The target is a VRR-NUC domain-containing protein from Alphaproteobacteria, and the binder is a 66-residue minibinder with three helices and one short strand.

Target sequence: MLKLRPELAASTAARKARSKGSPEDRLHRAVASYLSLALHDDECLWWHCPNGEYRSPKTAAKLKAFGVRPGVPDICLILPGGTAGFIELKAEKGVLSPTQKAFSLRSNSIGAKWAVCRSLEEVAITLNNWGVPLHATLFNNQICKRLA

Starting binder sequence: PSEAEYEEALERVRARMRERFGGLIVVDEDEIDAYIELQDAIEADPEGADRYYEAFMAALREARRR

Predicted starting complex, target first:
């Protein structure tokens, strides 16, 4: 863990509270932060689809009437060339739900790109395989120390 | 602070990072965690963004010297 200077201490208390969640939530935050560094909007547009929060029955009915779809991945993308991309984020032992699996099958059959990723490294590899220019790269600290 | 103030400050910091790294930012997972702390600090106080950025870069330099 990197040492932070004291001037960040007060604001980091609020951040620590927000980042406390499940392992999957921590992965989501790290991925969003990485993508904000790695992607340029004019090359690859991306967004988070917030499908997991509690909704009152009235709100849930309204969203269903407006076409909300269960199983949409956490990260949605417009890839270079206009192809749709989807990345489902899972903790190491997390499993796909039936609706997530159904979405993957349908999106793949239409020609979109779909993947499940369990780490920042897997996200970076997946985007690279999809031809996305990455303006931030991940390195292994062991490799970095050898090259320094 | 408004959402616009936060986004402007954060975009300015990202631009400084890209310039400092020569166009390709190179980080590891611990450094992403530190970047999250930087984002949170800027969200809470966009006017301090330059100060928080310098603290973040100092932490990166220290970690990479090991």
């Amino acid at each position: 863990m990197l040492k932070l200077r004291p001037e960040l201490a007060a604001s980091t208390a609020a951040r620590k509270a927000r980042s406390k969640g499940s392992p999957e939530d921590r992965l989501h935050r790290a991925v969003a932060s990485y993508l904000s560094l790695a992607l340029h909007d004019d090359e690859c547009l991306w967004w988070h689809c917030p499908n997991g929060e509690y909704r009152s029955p009235k709100t849930a009915a309204k969203l269903k009437a407006f076409g909300v779809r269960p199983g949409v991945p956490d990260i949605c993308l417009i890839l270079p060339g206009g192809t749709a991309g989807f990345i489902e984020l899972k903790a190491e032992k997390g499993v796909l739900s039936p609706t997530q699996k159904a979405f993957s099958l349908r999106s793949n059959s239409i020609g979109a790109k779909w993947a499940v990723c369990r780490s920042l490294e897997e996200v970076a590899i997946t985007l690279n395989n999809w031809g996305v220019p990455l303006h931030a790269t991940l390195f292994n600290n062991q490799i970095c120390k050898r090259l320094a | 602070p408004s959402e616009a103030e936060y986004e402007e400050a954060l975009e300015r910091v990202r631009a400084r990072m890209r310039e400092r790294f020569g166009g390709l930012i190179v980080v590891d997972e611990d450094e992403i965690d530190a970047y999250i702390e930087l984002q949170d600090a800027i969200e809470a106080d966009p006017e301090g963004a330059d100060r928080y950025y310098e603290a973040f870069m100092a932490a990166l330099r220290e970690a990479r010297r090991r």

The site has three parts. A target strand, around T137 and F139, pairs with the binder's strand. A helical face presents the basic R15 and R29, together with A30, S33, Y34 and L37, mainly to the binder's second helix. The target's N-terminal segment, including L2, L4 and L8, lies against the second and third helices.

All structures and changes in binding described here come from computation, and none has been checked by measurement. Each variant is built on, and compared with, the best design so far, called the working design.

## Variant 1: position 59

Mutating A to V at position 59 lowers predicted affinity. The alanine, in the third helix, only grazes target L2 and K3. The valine variant cannot be placed reliably on the target, so its contacts offer no explanation, and the starting design stands.

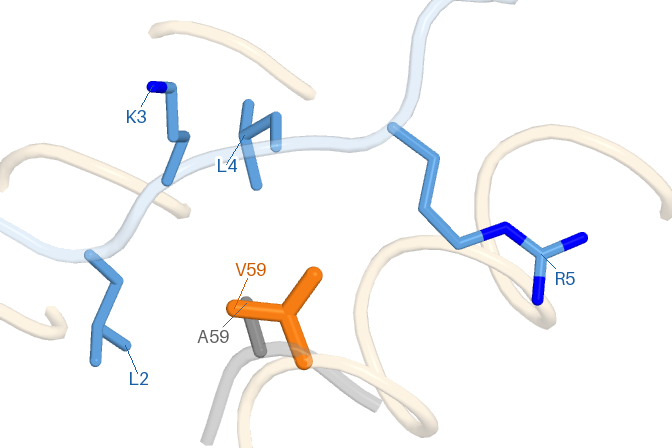
A to V at position 59 near target L2, K3, L4 and R5, with the old side chain gray, the new one orange and target residues blue. Each close-up shows one of several predicted models, with close polar atoms joined by dashes; the text follows the consensus of the predictions, so the two can differ.

## Variant 2: position 40

With D to G at position 40, predicted affinity falls sharply. The aspartate, in the second helix, rests against target R15 and forms a salt bridge with R29, whereas the variant yields no dependable complex. Glycine removes the charge and tends to destabilize helices, and either effect could contribute. D40 stays.

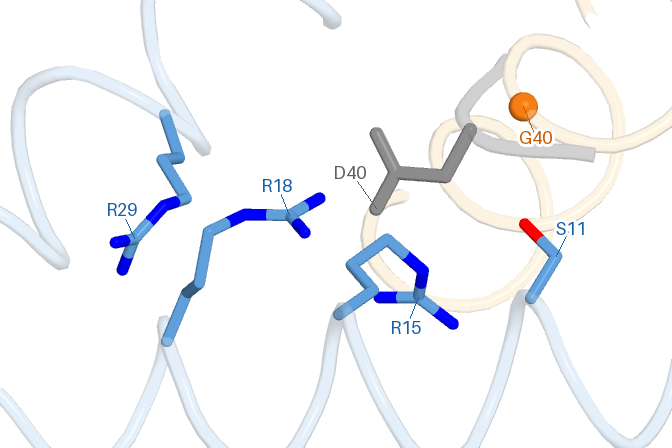
D to G at position 40, with target S11, R15, R18 and R29.

## Variant 3: positions 25 and 55

Combining I to Q at position 25 with A to V at position 55 is computed to be strongly unfavorable. Binder I25 hydrogen-bonds through its backbone to target H135 and T137 and touches L37 and A136, while A55, in the third helix, meets target R5. The variant's binding mode is uncertain. Polar glutamine may suit that nonpolar contact poorly, but the two mutations are not separated, and both are dropped.

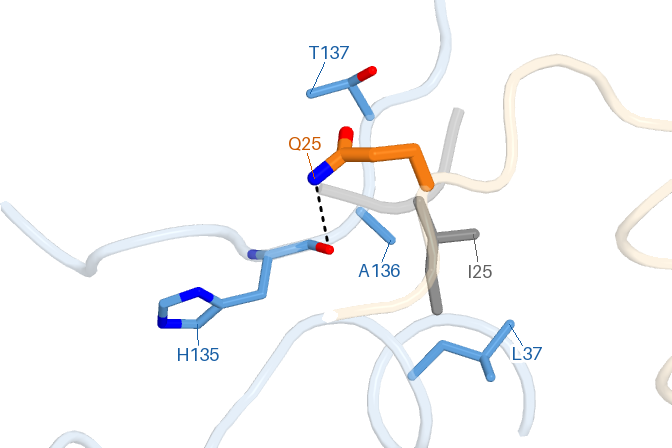
I to Q at position 25, with target L37, H135, A136 and T137.

## Variant 4: position 24

The variant with L to Y at position 24 is far less likely to bind, by the model. The leucine, in the loop before the strand, lies against target H135, A136 and T137. Tyrosine gives no trustworthy placement, perhaps because its long phenolic side chain does not fit there. The working design is unchanged.

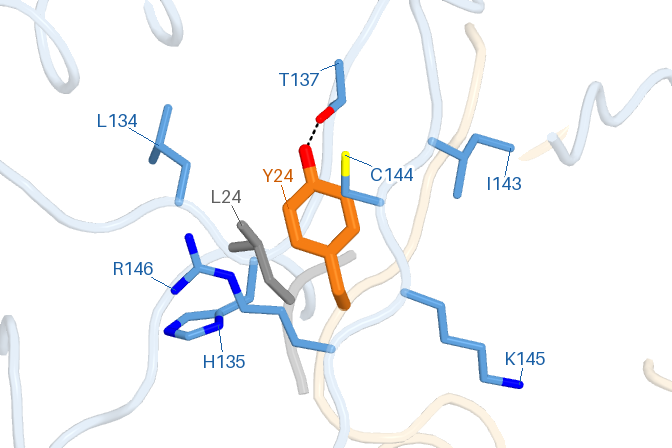
L to Y at position 24, with target residues including L134, H135 and T137.

## Variant 5: positions 37 and 39

When E to D at position 37 is paired with Q to E at position 39, predicted affinity rises. Both lie in the second helix. Binder E37 touches target L4 and forms a salt bridge with R15, whereas the shorter D37 bridges to both R15 and R18. Binder E39 keeps the glutamine's hydrogen bond to target S33 and adds a salt bridge with R29.

Elsewhere, binder D40 gains contact with target A14, and some packing is lost, including that of binder R14 on target L37. Better charge pairing with this arginine-rich face probably explains the gain, though neither mutation can be credited alone. Both enter the working design.

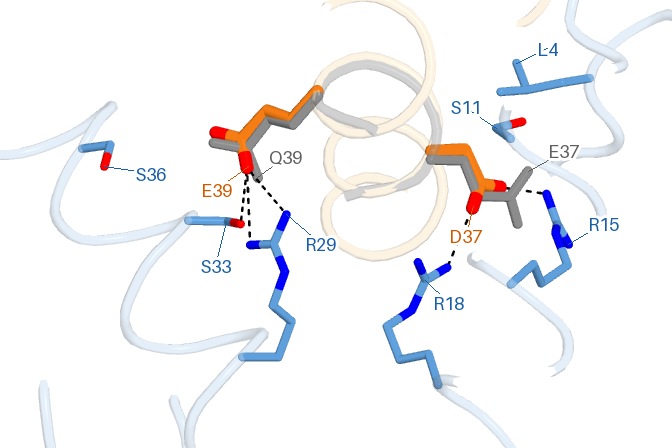
E to D at position 37 and Q to E at position 39, with target residues including R15, R18, R29 and S33.

## Variant 6: positions 39 and 60

The combination of E to N at position 39 and L to R at position 60 ranks far worse. Binder E39 engages target R29 and S33, while L60, in the third helix, has no consistent target contact. No reliable complex emerges. Neutral asparagine cannot keep the salt bridge, which is a plausible cause, although the arginine may also disturb the binder's fold. Neither is kept.

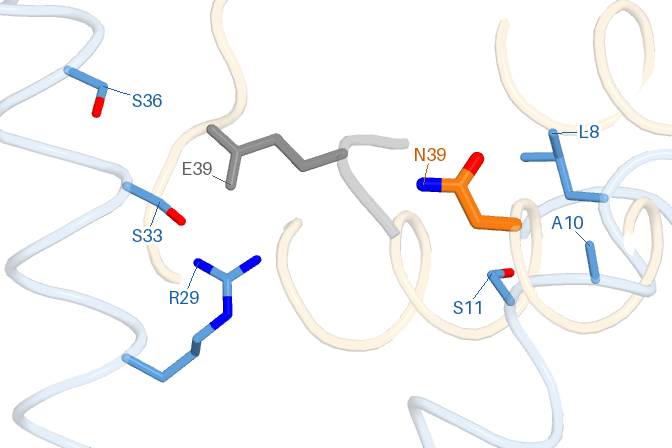
E to N at position 39, overlaid on the earlier design's pose, with target residues including R29, S33 and S36.

## Variant 7: positions 28 and 36

Introducing D to E at position 28 and I to V at position 36 makes predicted affinity fall steeply. In the working design, loop residue D28 touches target C144, and I36, in the second helix, sits against target R18, R29 and A30. The variant has no well-defined binding mode. Valine may underfill the isoleucine's space, but the longer acid could matter too, and both mutations are discarded.

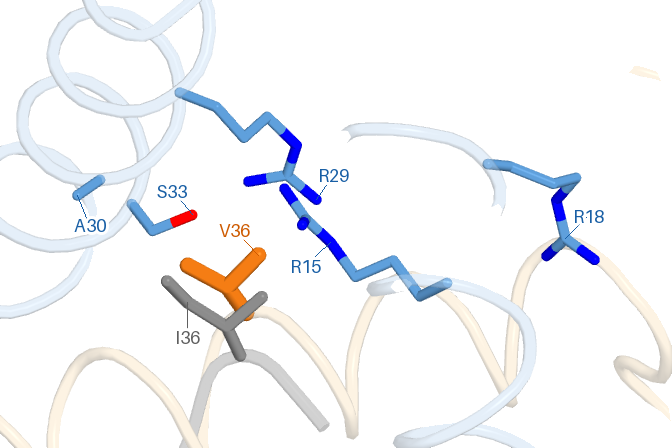
I to V at position 36, with target R15, R18, R29, A30 and S33.

## Variant 8: positions 18 and 26

With R to N at position 18 and V to W at position 26, the model finds binding much less likely. Binder R18, in the first helix, hydrogen-bonds to target H40 and the backbone of S36, and binder V26 lies across target T137 and F139. The variant cannot be positioned with confidence. Tryptophan may crowd the paired strands, though its effect is not isolated. The working design stands.

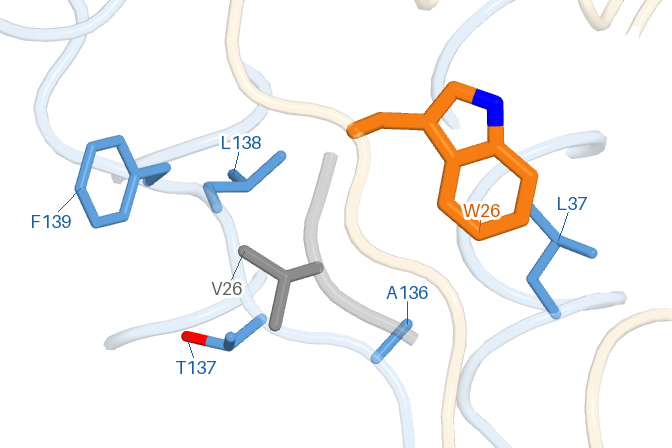
V to W at position 26, overlaid on the earlier design's pose, with target L37 and A136 through F139.

## Variant 9: positions 29 and 59

Together, E to N at position 29 and A to F at position 59 are computed to be unfavorable. Binder E29, early in the second helix, only brushes target L120, whereas N29 hydrogen-bonds to E121. Binder F59 makes fuller contact with target L2 than alanine does, and binder D28 gains contact with target F139 and N141. These added contacts do not explain the decline, and neither mutation is retained.

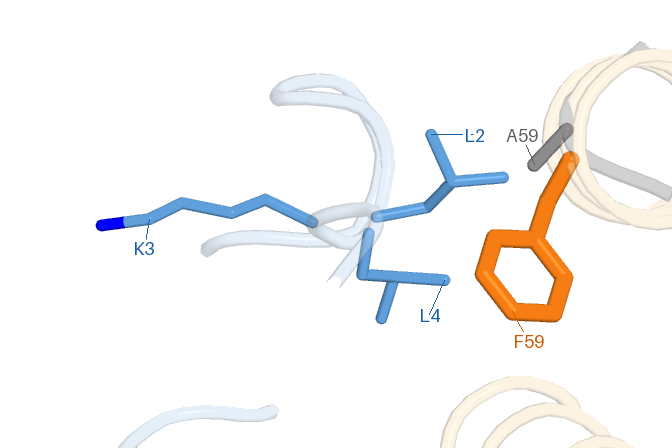
A to F at position 59, with target L2, K3 and L4.

## Variant 10: positions 36 and 44

The variant carrying I to W at position 36 and A to V at position 44 ranks worse. The tryptophan keeps the isoleucine's contacts with target R18, R29 and A30, reaches R26 and hydrogen-bonds to S33. Binder position 44, in the same helix, loses its faint contact with target A10.

The binder also shifts, gaining some contacts but parting its L24 from target H135 and A136 and its I25 from target L37. The larger ring may be accommodated at the expense of packing around the strand. Both mutations are set aside.

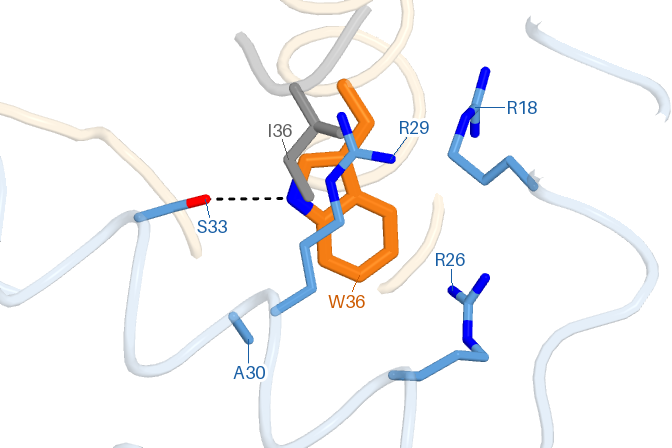
I to W at position 36, with target R18, R26, R29, A30 and S33.

## Variant 11: positions 18 and 24

Mutating R to L at position 18 and L to H at position 24 makes binding more likely, by the model. Binder L18 gives up the arginine's hydrogen bonds and only skims target L37, H40 and H135. Binder H24 preserves the packing on target H135, A136 and T137 and adds hydrogen bonds to T137 and the backbone of L134, while binder I25 loses contact with target L37.

Histidine is smaller than the tyrosine tried earlier and may offer polar atoms without crowding, although its contribution is not isolated. Both mutations are carried forward.

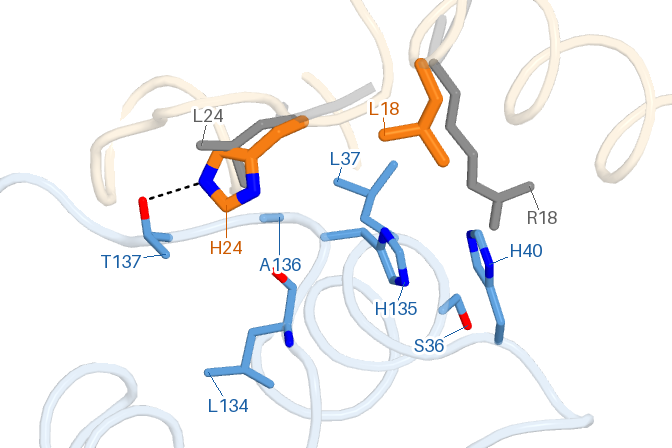
L to H at position 24 and R to L at position 18, with target residues including L37, H40, L134, H135 and T137.

## Variant 12: position 36

On its own, I to F at position 36 causes a large fall in predicted affinity. Isoleucine fits against target R18, R29 and A30, whereas phenylalanine leaves the complex poorly defined. This suggests that shape matters here beyond hydrophobicity, and I36 remains.

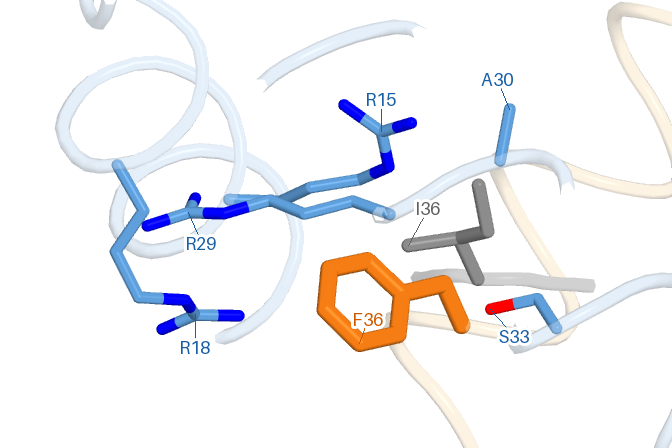
I to F at position 36, with target R15, R18, R29, A30 and S33.

## Variant 13: position 59

Made on the present working design, A to V at position 59 is computed to be favorable. Where alanine scarcely reaches target L2 and K3, valine rests against L2 and R5. Binder M17 and I25 regain contact with target L37, and binder D30 meets target L2, though H24 loses its hydrogen bond to target L134.

The same mutation ranks worse in the starting design, so its value appears to depend on the intervening mutations at positions 18, 24, 37 and 39. The contacts do not show which of these matter. V59 is adopted.

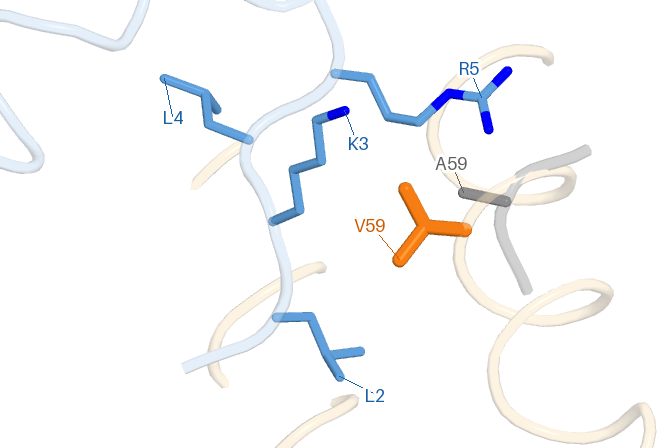
A to V at position 59, with target L2, K3, L4 and R5.

## Variant 14: positions 36 and 52

With I to M at position 36 and Y to H at position 52, the design ranks far worse. Methionine touches target R29, A30 and S33 and makes a backbone hydrogen bond to R29, but no longer meets target R18. In the third helix, histidine loses the tyrosine's contacts with target E7 and L8.

The binder shifts, and its contacts from D37, D40 and A55 to target L4, S11 and E7, respectively, disappear. A looser hold on the target's N-terminal region may be responsible, and neither mutation is kept.

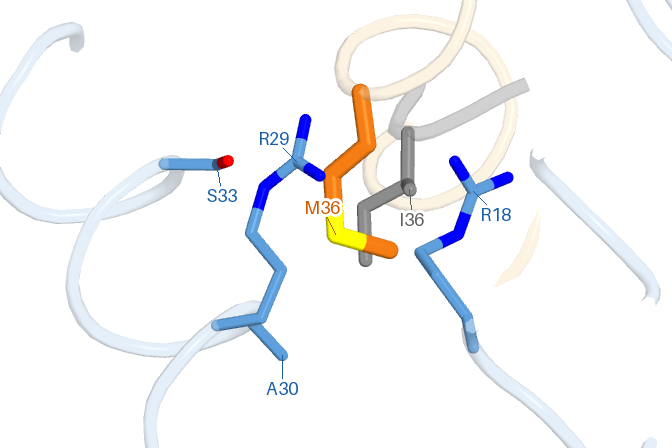
I to M at position 36, with target R18, R29, A30 and S33.

## Variant 15: positions 17 and 34

Pairing M to I at position 17 with A to L at position 34 raises predicted affinity. In the first helix, I17 has less contact with target L37 than methionine does, but neighboring L18 now settles against target L37 and H135. In the second helix, L34 packs against target L2, which alanine hardly reaches.

Binder G23 gains a backbone hydrogen bond to target H135, while binder H24, I25 and E29 lose some packing. Better burial of the nonpolar target L2 is a reasonable explanation, but the credit belongs to the pair, and both are retained.

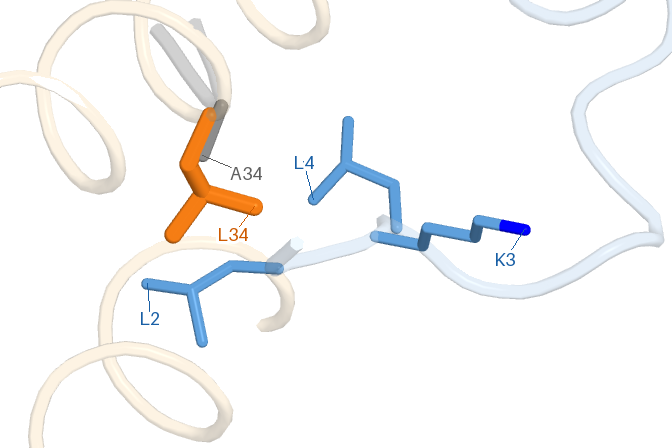
A to L at position 34, with target L2, K3 and L4.

## Variant 16: positions 28 and 36

Combining D to Y at position 28 with I to W at position 36 is computed to be highly unfavorable. Tyrosine keeps the aspartate's contact with target F139 and adds N141. Tryptophan retains only target R29, where isoleucine also meets R18, A30 and S33. Despite gains near the strand, binder L18, Y35 and D40 lose contact with target H135, S33 and A14, respectively. A poorer fit on the helical face would agree with the other results at position 36, though the tyrosine may contribute. Both mutations are dropped.

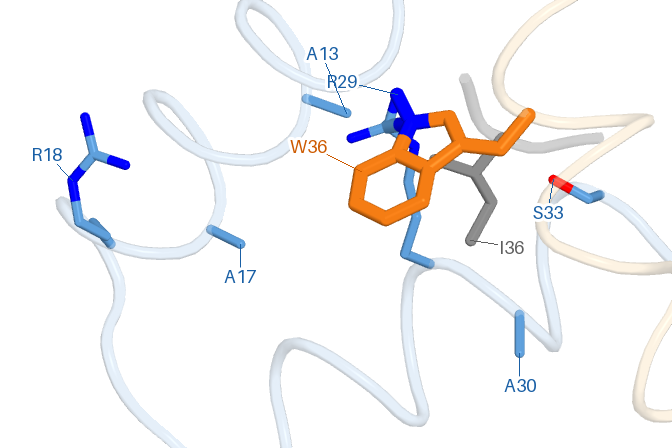
I to W at position 36, with target residues including R18, R29, A30 and S33.

## The resulting design and the target's preferences

Variant 15 is the best design overall and ranks far better than the start, with a confidently predicted interface. Its new residues are I17, L18, H24, L34, D37, E39 and V59.

Final binder sequence: PSEAEYEEALERVRARILERFGGHIVVDEDEIDLYIDLEDAIEADPEGADRYYEAFMAVLREARRR

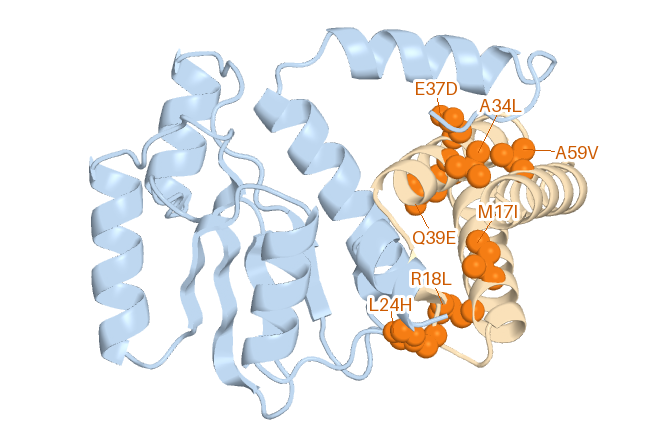
The whole final complex, with the target pale blue, the binder pale orange and side chains that differ from the start as orange spheres.

The predictions favor a binder that engages all three parts of the site. At the strand, binder I25 and V27 pair through their backbones with target H135, T137 and F139, with valine at position 26 and a compact, hydrogen-bonding histidine at 24. On the helical face, acids at binder positions 37, 39 and 40 complement target R15, R18 and R29, while binder L18, I32, Y35 and I36 supply packing. At the N-terminus, aliphatic side chains at binder positions 34, 59 and 63 surround target L2, and binder Y52 covers target L8. Valine at 59 is favored only after other mutations are in place.

The predictions most clearly disfavor glycine at binder position 40, tyrosine at 24 and phenylalanine at 36, each tested alone. Paired mutations also caution against glutamine at 25, tryptophan at 26, asparagine at 39 and histidine at 52. Position 36 is best left as isoleucine, since every variant that replaces it, whether with a smaller, more flexible or aromatic side chain, has lower predicted affinity.